Student: A tryptophan on a helix of the target stands out at this site, with several nanobody side chains gathered around it. The target is a DUF1697 domain-containing protein from Secundilactobacillus.

Target sequence: MKIMLLRGVNVGGKRRLKMADVRQLFTESGHPEAETIGATGVIIYDDPQEKIEMTLPEDIETLVVDEQVIRQALQALPEWWRQDDGWRHNAIFLLNDVKAEAVMSHVGDLNDEYEAVFLTQNIIFWSSSFADRKGYFKSEYSKLMKNPYYKQMTIRNGNTLEKIIAKIDKMKATK

Starting nanobody: DVQLQASGGGSVQAGGSLRLSCVASQNISRFFALGWYRQVPGSQRERVALIFRKDTEVAGSVEGRFTISRDNAKNSIYLQMNNLKPEDSAVYYCRADRLFAYWGQGTQVTVSS

Predicted structure:
């Protein structure tokens, strides 16, 4: 299975796009099986030949990820990353072949009281504490908008990655 | 990059004790998590003990018997193993997390009945 991630869709009142219209575009491109998760542009579809062709409304940037990348990333994640400790757990996907190490080379000293970062499968997994607002502003996560690669980032929470895999497993079980 | 050297394994009789050591090539105070894992042939590595920030955890199977600690001045992570059982026999690996997971080479622990 493939996952398409749309950057900046339905965020802050910009690039409004109905997921029903997105599913219709996938159907017209030969993928009537395509399913969406939420409203932020996460689409699961079966494309073993990597031949999808479509024109999205506006100049929406996309990333296509293989399901095995997500499965391997979830398997590699440290057990502490998903602990429910009042921290927010984000997955940062990178567009246009940007490398996670290049993004991190522009990140200052991480504040280990308020954040933790793990890299796998070219995905940046960034956990941040929100239990203390003062601590959040000391984090390097709060400065990501200033990173030179910020426009190449599309961010999802960790629950989204598990929902993707659960949806794929359900789709494969339904013939 | 980061190198971890595990040591202190060996053979002991059930009820015995061992202390595992892991020396890092870098300052261990900068890691988000420090831990010990173990693996028997044919199984996946399982976590035995973890230091995450100020908190420590041990697996239920070793609770009350194993203690993880660290010495930042020596760049070392320790696993004190008391009241060892034959089921504790495994290769023990230290691990440190910052941006990547870094693994020690492993040290064999063998517990005889």
């Amino acid at each position: 299975m493939k996952i398409m991630l749309l950057r900046g869709v339905n965020v802050g009142g910009k690039r409004r796009l109905k997921m029903a219209d997105v599913r219709q575009l996938f159907t017209e491109s030969g993928h009537p099986e395509a399913e969406t998760i939420g409203a932020t542009g996460v689409i699961i579809y079966d494309d073993p030949q990597e031949k999808i062709e479509m024109t999205l409304p506006e100049d929406i940037e996309t990333l296509v990820v293989d399901e095995q990348v997500i499965r391997q990333a979830l398997q590699a994640l440290p057990e502490w990353w998903r602990q429910d400790d009042g921290w927010r757990h984000n997955a940062i996907f990178l567009l246009n072949d940007v490398k996670a190490e290049a993004v991190m080379s522009h990140v200052g000293d991480l504040n280990d009281e308020y954040e933790a970062v793990f890299l796998t499968q070219n995905i940046i997994f960034w956990s941040s504490s929100f239990a203390d607002r003062k601590g959040y502003f000391k984090s390097e996560y709060s400065k990501l908008m200033k990173n030179p690669y910020y426009k190449q980032m599309t961010i999802r929470n960790g629950n989204t990655l598990e929902k993707i895999i659960a949806k794929i497993d359900k789709m494969k079980a339904t013939k | 990059d980061v190198q971890l050297q595990a040591s202190g394994g060996g053979s002991v009789q059930a009820g015995g004790s061992l202390r595992l050591s892991c020396v890092a090539s870098q300052n261990i105070s900068r890691f988000f998590a420090l831990g010990w894992y173990r693996q028997v042939p044919g199984s996946q590595r399982e976590r035995v003990a973890l230091i995450f920030r100020k908190d420590t955890e041990v697996a239920g199977s070793v609770e009350g018997r194993f203690t993880i600690s660290r010495d930042n001045a020596k760049n070392s992570i320790y696993l004190q193993m008391n009241n060892l059982k034959p089921e504790d026999s495994a290769v023990y690996y230290c691990r440190a997390d910052r941006l990547f997971a870094y693994w020690g080479q492993g040290t064999q622990v063998t517990v005889s009945s």

I number each chain sequentially, without an antibody scheme. How are the candidates judged?

Tutor: Every structure and every change in binding comes from computer prediction, with nothing measured at the bench. That tryptophan is the target's W80, and the site continues across a strand that includes V117, F118 and L119. Each swap changes the nanobody and is compared with the working design, the best so far.

Student: Take L99F in CDR3. The leucine rests on the target's V117 and L119 and makes a backbone hydrogen bond to L119.

Tutor: Predicted binding is about the same, so the leucine stays. Phenylalanine also reaches the target's M104 and L110 and adds backbone pairing with V117, while the nanobody's R47 loses its packing against the target's E79. The gains and the loss may cancel.

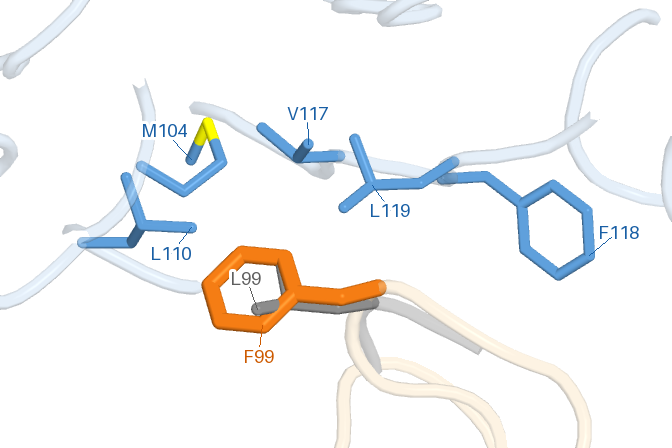
L99F is shown near M104, L110, V117 and L119, with the old side chain gray, the new one orange and target residues blue. Only one of the repeated predictions is pictured each time, with dashes for its possible hydrogen bonds; only those that persist from model to model count as bonds in the text.

Student: What about F100Y next door? That ring lies against the target's E101 and L119.

Tutor: It is predicted to boost binding, and joins the working design. Tyrosine keeps the packing and hydrogen-bonds to E101. Its hydroxyl probably suits a spot where a greasy side chain meets an acidic one.

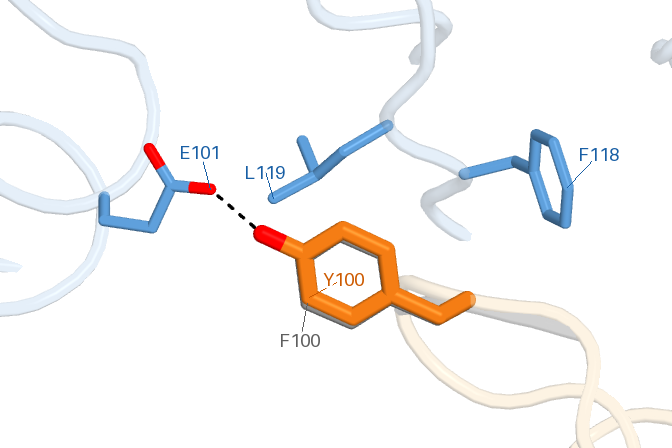
F100Y is shown with the target's E101, F118 and L119.

Student: Then Y100R, in place of the tyrosine that bonds to E101 and touches L119?

Tutor: The modelled interaction gets weaker, and Y100 stays. Arginine forms a salt bridge with E101 but gives up the packing on E101 and L119. Opposite charge apparently cannot make up for the ring.

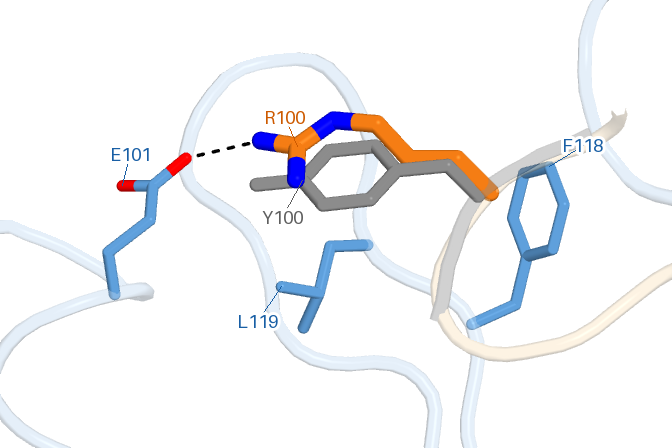
Y100R is shown with the target's E101, F118 and L119.

Student: Now K54R/L99F. K54, in CDR2, has no lasting contact with the target, and L99 lies along its V117 and L119.

Tutor: This candidate is predicted to bind more tightly, and both swaps carry forward. R54 makes a salt bridge with the target's E113, and F99 again extends to M104 and L110, though Y100 loses some packing on E101. L99F was neutral in the starting design, which points toward the arginine, but K54R is never tested alone.

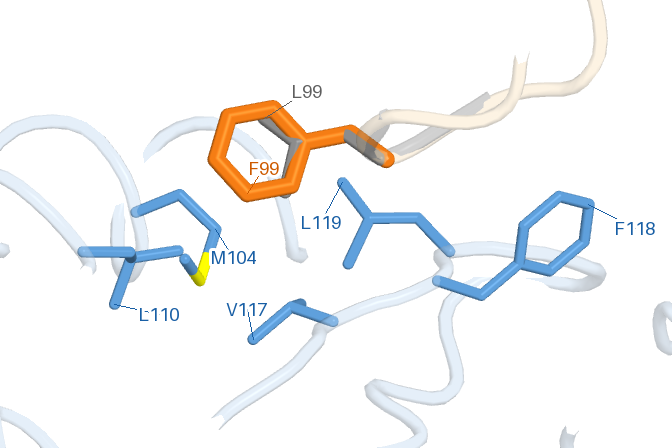
The L99F half of the pair is shown with the target's M104, L110, V117 and L119.

Student: How does F32W fare? This CDR1 phenylalanine sits against the target's L110, A116 and V117.

Tutor: It is predicted to diminish binding sharply, so F32 remains. Tryptophan keeps those neighbors and hydrogen-bonds to the target's D112, which also gains a salt bridge from the nanobody's R98. Meanwhile the nanobody's D97 stops packing on W80. The larger ring may shift the loops, but the contacts do not explain so big a drop.

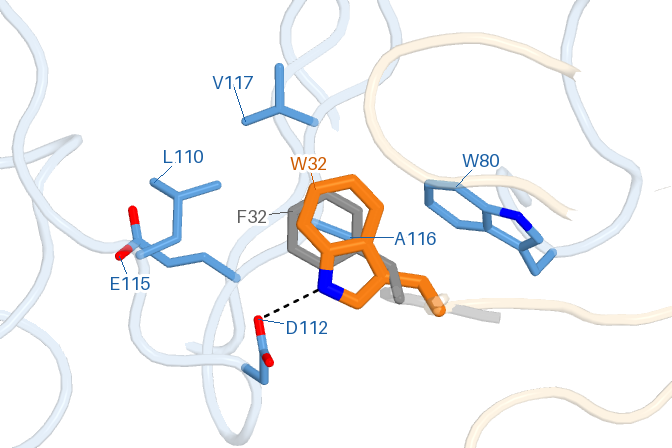
F32W is shown with the target's L110, D112, A116 and V117.

Student: And D97Y? That CDR3 aspartate touches the target's W80 and hydrogen-bonds to it.

Tutor: The modelled interaction gets much weaker, and the aspartate is kept. Tyrosine leans on the target's P78 and F118 but loses W80. A small acceptor for the tryptophan's ring NH seems more useful here than extra bulk.

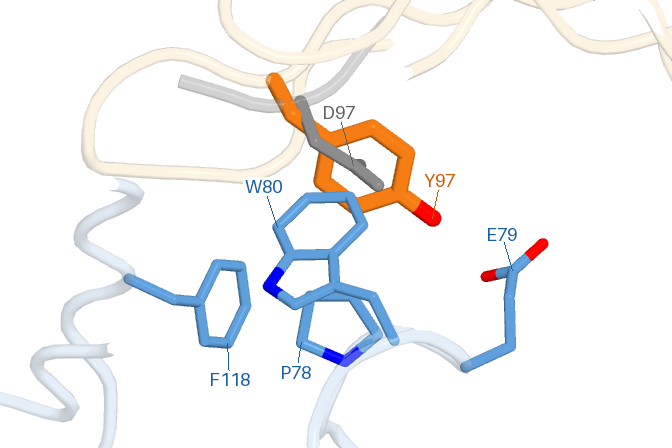
D97Y is shown with the target's P78, W80 and F118.

Student: Consider F99Y. The phenylalanine covers the target's M104, L110, V117 and L119, and its backbone pairs with the strand.

Tutor: The prediction barely moves, so F99 stays. Tyrosine makes the same contacts, and its hydroxyl finds no partner, which suggests that the ring and backbone do the work.

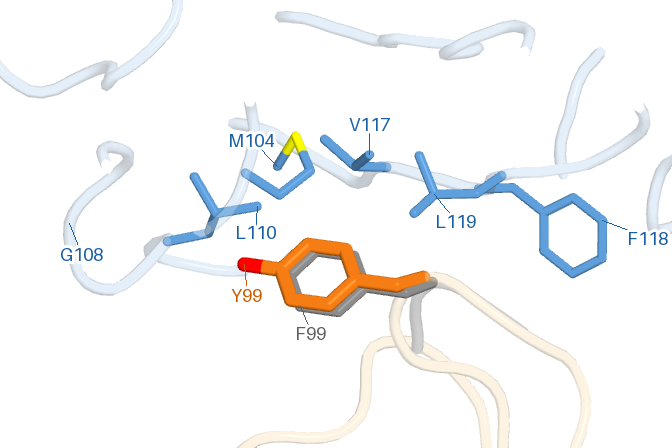
F99Y is shown with the target's M104, L110, V117 and L119.

Student: What happens with A33P in CDR1, where alanine touches the target's W80?

Tutor: The nanobody is predicted to bind far more weakly, and the swap is dropped. Proline still touches W80, but the nanobody's D97 loses its hold on that residue, and F32 comes away from the target's V117. Proline restricts the backbone and lacks an amide hydrogen, so it may unsettle its neighbors.

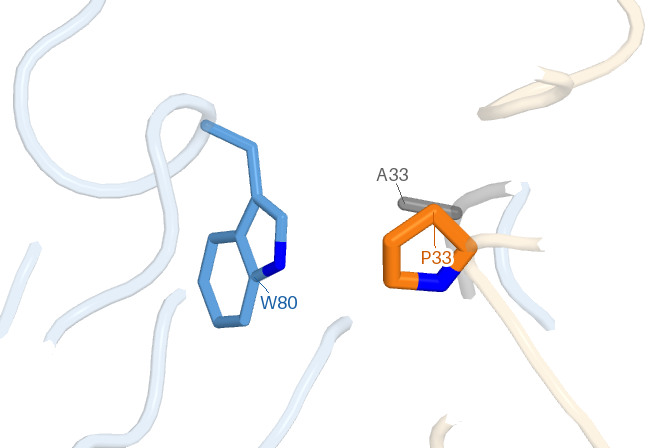
A33P is shown with the target's W80.

Student: And A33E, replacing the same alanine beside W80?

Tutor: The modelled interaction gets stronger, so E33 enters the working design. It packs against the target's E79 and W80 and hydrogen-bonds to their backbone. Elsewhere, the nanobody's L50 meets E79, its R95 bonds to the backbone of A76, and its D97 trades packing on W80 for F118. An acid near E79 might look unfavorable, but backbone NH groups are good carboxylate partners, and glutamate is probably long enough to reach them.

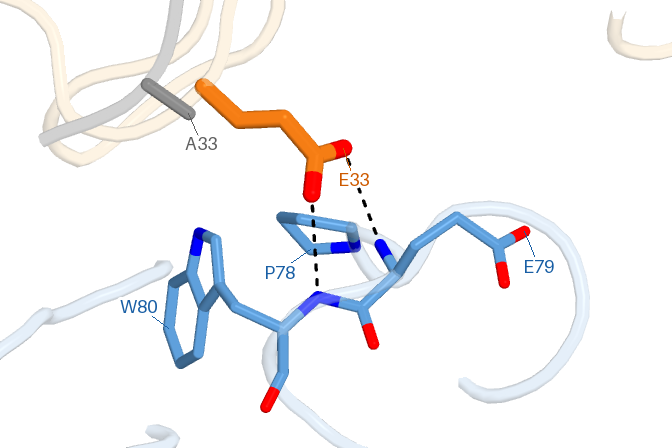
A33E is shown with the target's P78, E79 and W80.

Student: What about F99V, at the ring that spans the target's M104, L110, V117 and L119?

Tutor: It is predicted to diminish binding greatly, and F99 stays. No reliable binding arrangement emerges, so there are no new contacts to read. Since leucine, phenylalanine and tyrosine are all tolerated, valine may be too short to cover this hydrophobic patch.

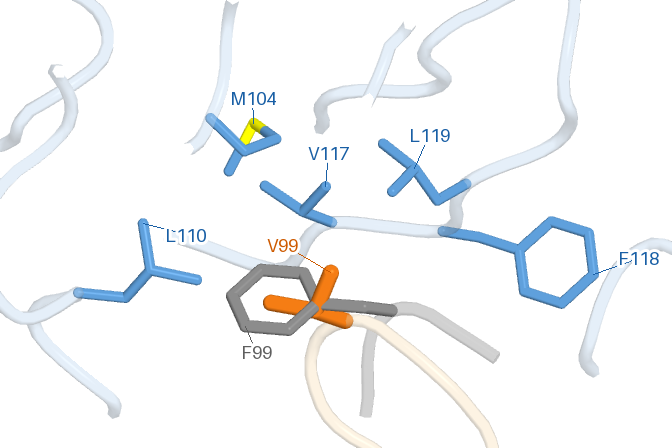
F99V is shown with the target's M104, L110, V117 and L119.

Student: Next is Y100D/A101V. The tyrosine bonds to the target's E101 and touches L119, while the nanobody's A101 rests on F118.

Tutor: Predicted binding falls steeply, and neither swap is kept. The model cannot place this candidate with confidence. Aspartate would remove the ring and put negative charge beside E101, and valine might crowd F118, but their effects cannot be separated.

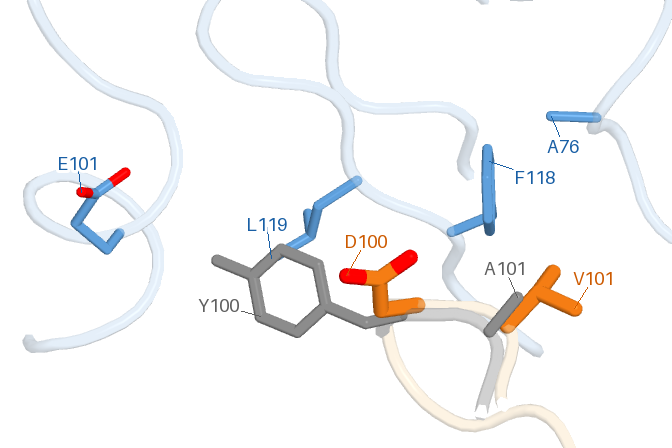
Y100D/A101V is shown with the target's E101, F118 and L119.

Student: And E33S/R98F? E33 holds the backbone of the target's E79 and W80, and R98, in CDR3, has a salt bridge with D112.

Tutor: This pair is predicted to bind much more weakly, leaving the working design unchanged. Serine hydrogen-bonds to W80 but loses the backbone bonds, and F98 finds no consistent partner. The nanobody's R95 also lets go of A76, and its D97 of P78 and W80. The polar network seems to unravel, though either swap could be responsible.

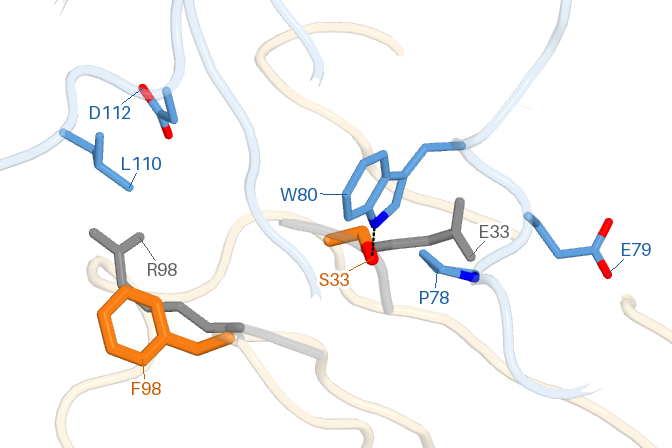
E33S/R98F is shown with the target's E79, W80 and D112.

Student: How about F52Y in CDR2? The phenylalanine lies against the target's W80 and W87.

Tutor: The modelled interaction is essentially unchanged, so F52 remains. Tyrosine keeps W80, touches E79 and hydrogen-bonds to the target's Q83, but leaves W87. The nanobody's F32 and R53 gain contacts too, including a salt bridge from R53 to the target's D85. This looks like an exchange between comparable arrangements.

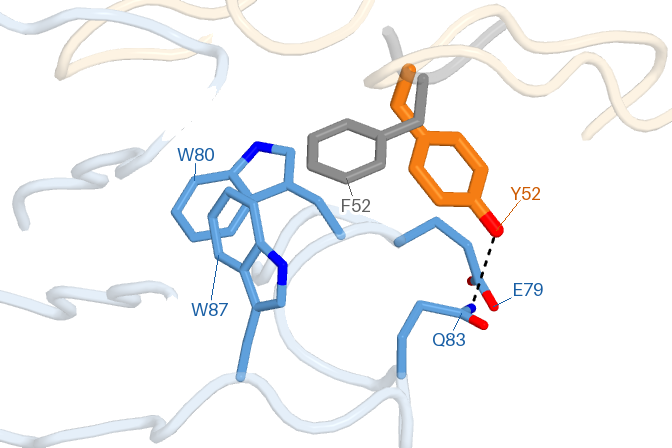
F52Y is shown with the target's E79, W80, Q83 and W87.

Student: Then F52R/D97N? F52 touches those tryptophans, while D97 bonds to W80 and packs against the target's P78 and F118.

Tutor: The pair is predicted to diminish binding severely and is set aside. R52 leaves the tryptophans for Q83, and N97 keeps P78 and the W80 bond but loses F118. The nanobody's R53 moves from W87 to D112, its D55 bonds to Q83, and its F99 loses backbone pairing with V117. Lost aromatic packing is a plausible cause, but neither swap is isolated.

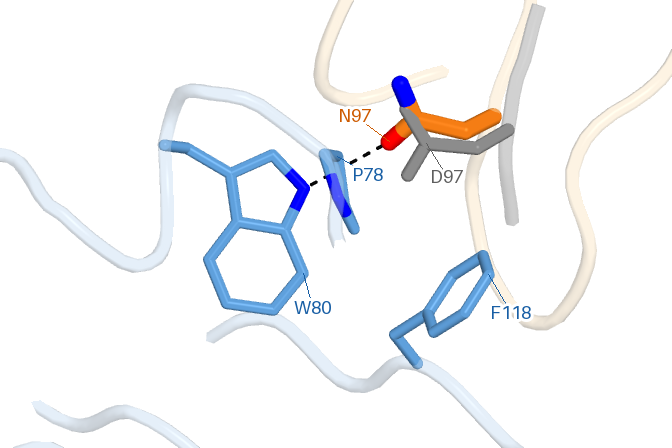
The D97N half of the pair is shown with the target's P78, W80 and F118.

Student: What of R53L/Y100H? R53, in CDR2, lies on the target's W87 and forms a salt bridge with E113, and Y100 engages E101 and L119.

Tutor: The modelled interaction gets far weaker, with no trustworthy placement, so both original residues stay. Leucine cannot form the salt bridge, and the smaller histidine may not span E101 and L119. Either or both could matter.

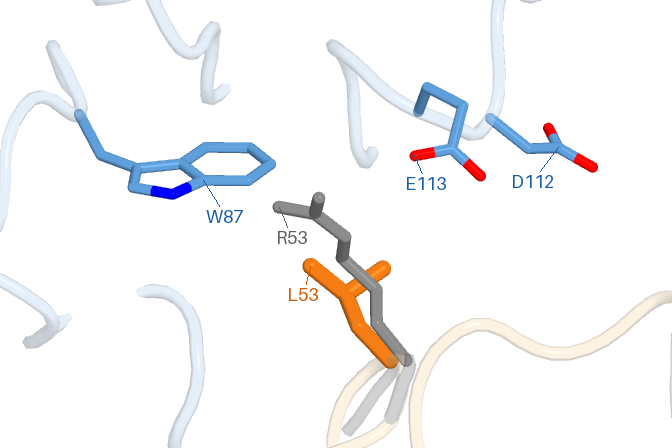
R53L is shown laid onto the earlier design's pose, with the target's W87, D112 and E113.

Student: And E57D? That CDR2 glutamate only grazes the target's Q83.

Tutor: Predicted binding holds about level, and E57 stays. The shorter aspartate makes no persistent contact, so this position probably contributes little.

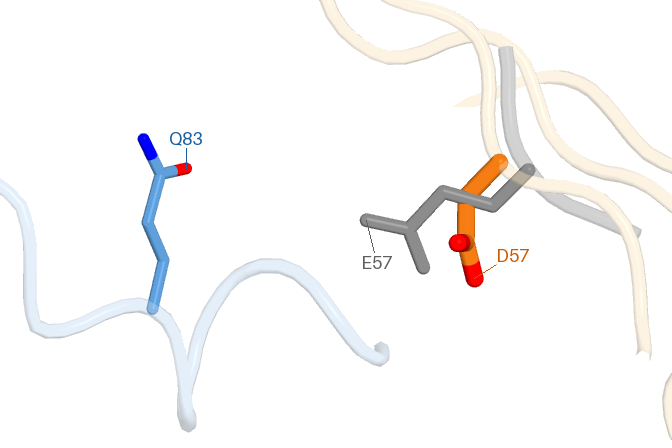
E57D is shown with the target's Q83.

Student: Which design comes out best overall?

Tutor: The one carrying A33E/K54R/L99F/F100Y. It is predicted to bind far more tightly than the start, and its interface is modelled with confidence.

Its sequence: DVQLQASGGGSVQAGGSLRLSCVASQNISRFFELGWYRQVPGSQRERVALIFRRDTEVAGSVEGRFTISRDNAKNSIYLQMNNLKPEDSAVYYCRADRFYAYWGQGTQVTVSS

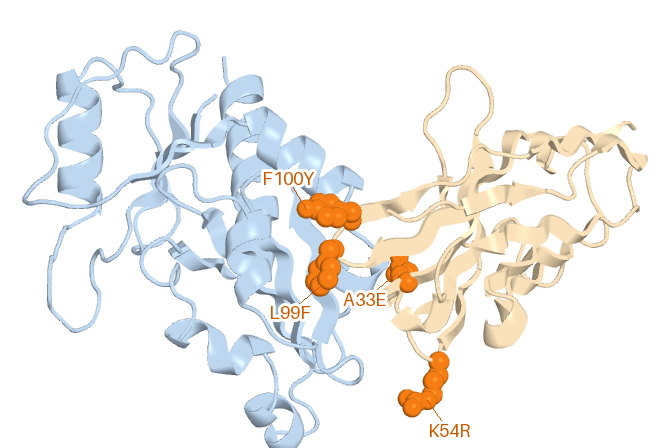
The whole final complex is shown with the target pale blue, the nanobody pale orange and the side chains that differ from the start as orange spheres.

Student: So what does this target want from a binder?

Tutor: Around the target's W80, the predictions favor glutamate at nanobody position 33 to reach the backbone, aspartate at 97 to bond with the tryptophan, and an aromatic ring at 52. Along the target's strand, they favor phenylalanine at 32, a large hydrophobic residue at 99 with its backbone paired to V117 and L119, and tyrosine at 100 to serve both E101 and L119. Arginines at 53, 54 and 98 complement the target's acidic D112 and E113, and alanine at 101 rests on F118, though the evidence for these comes only from paired swaps.

The predictions argue against tryptophan at 32, proline at 33, tyrosine at 97, valine at 99 and arginine at 100. They also suggest that a new hydrogen bond or salt bridge is a poor bargain when it costs the packing already there.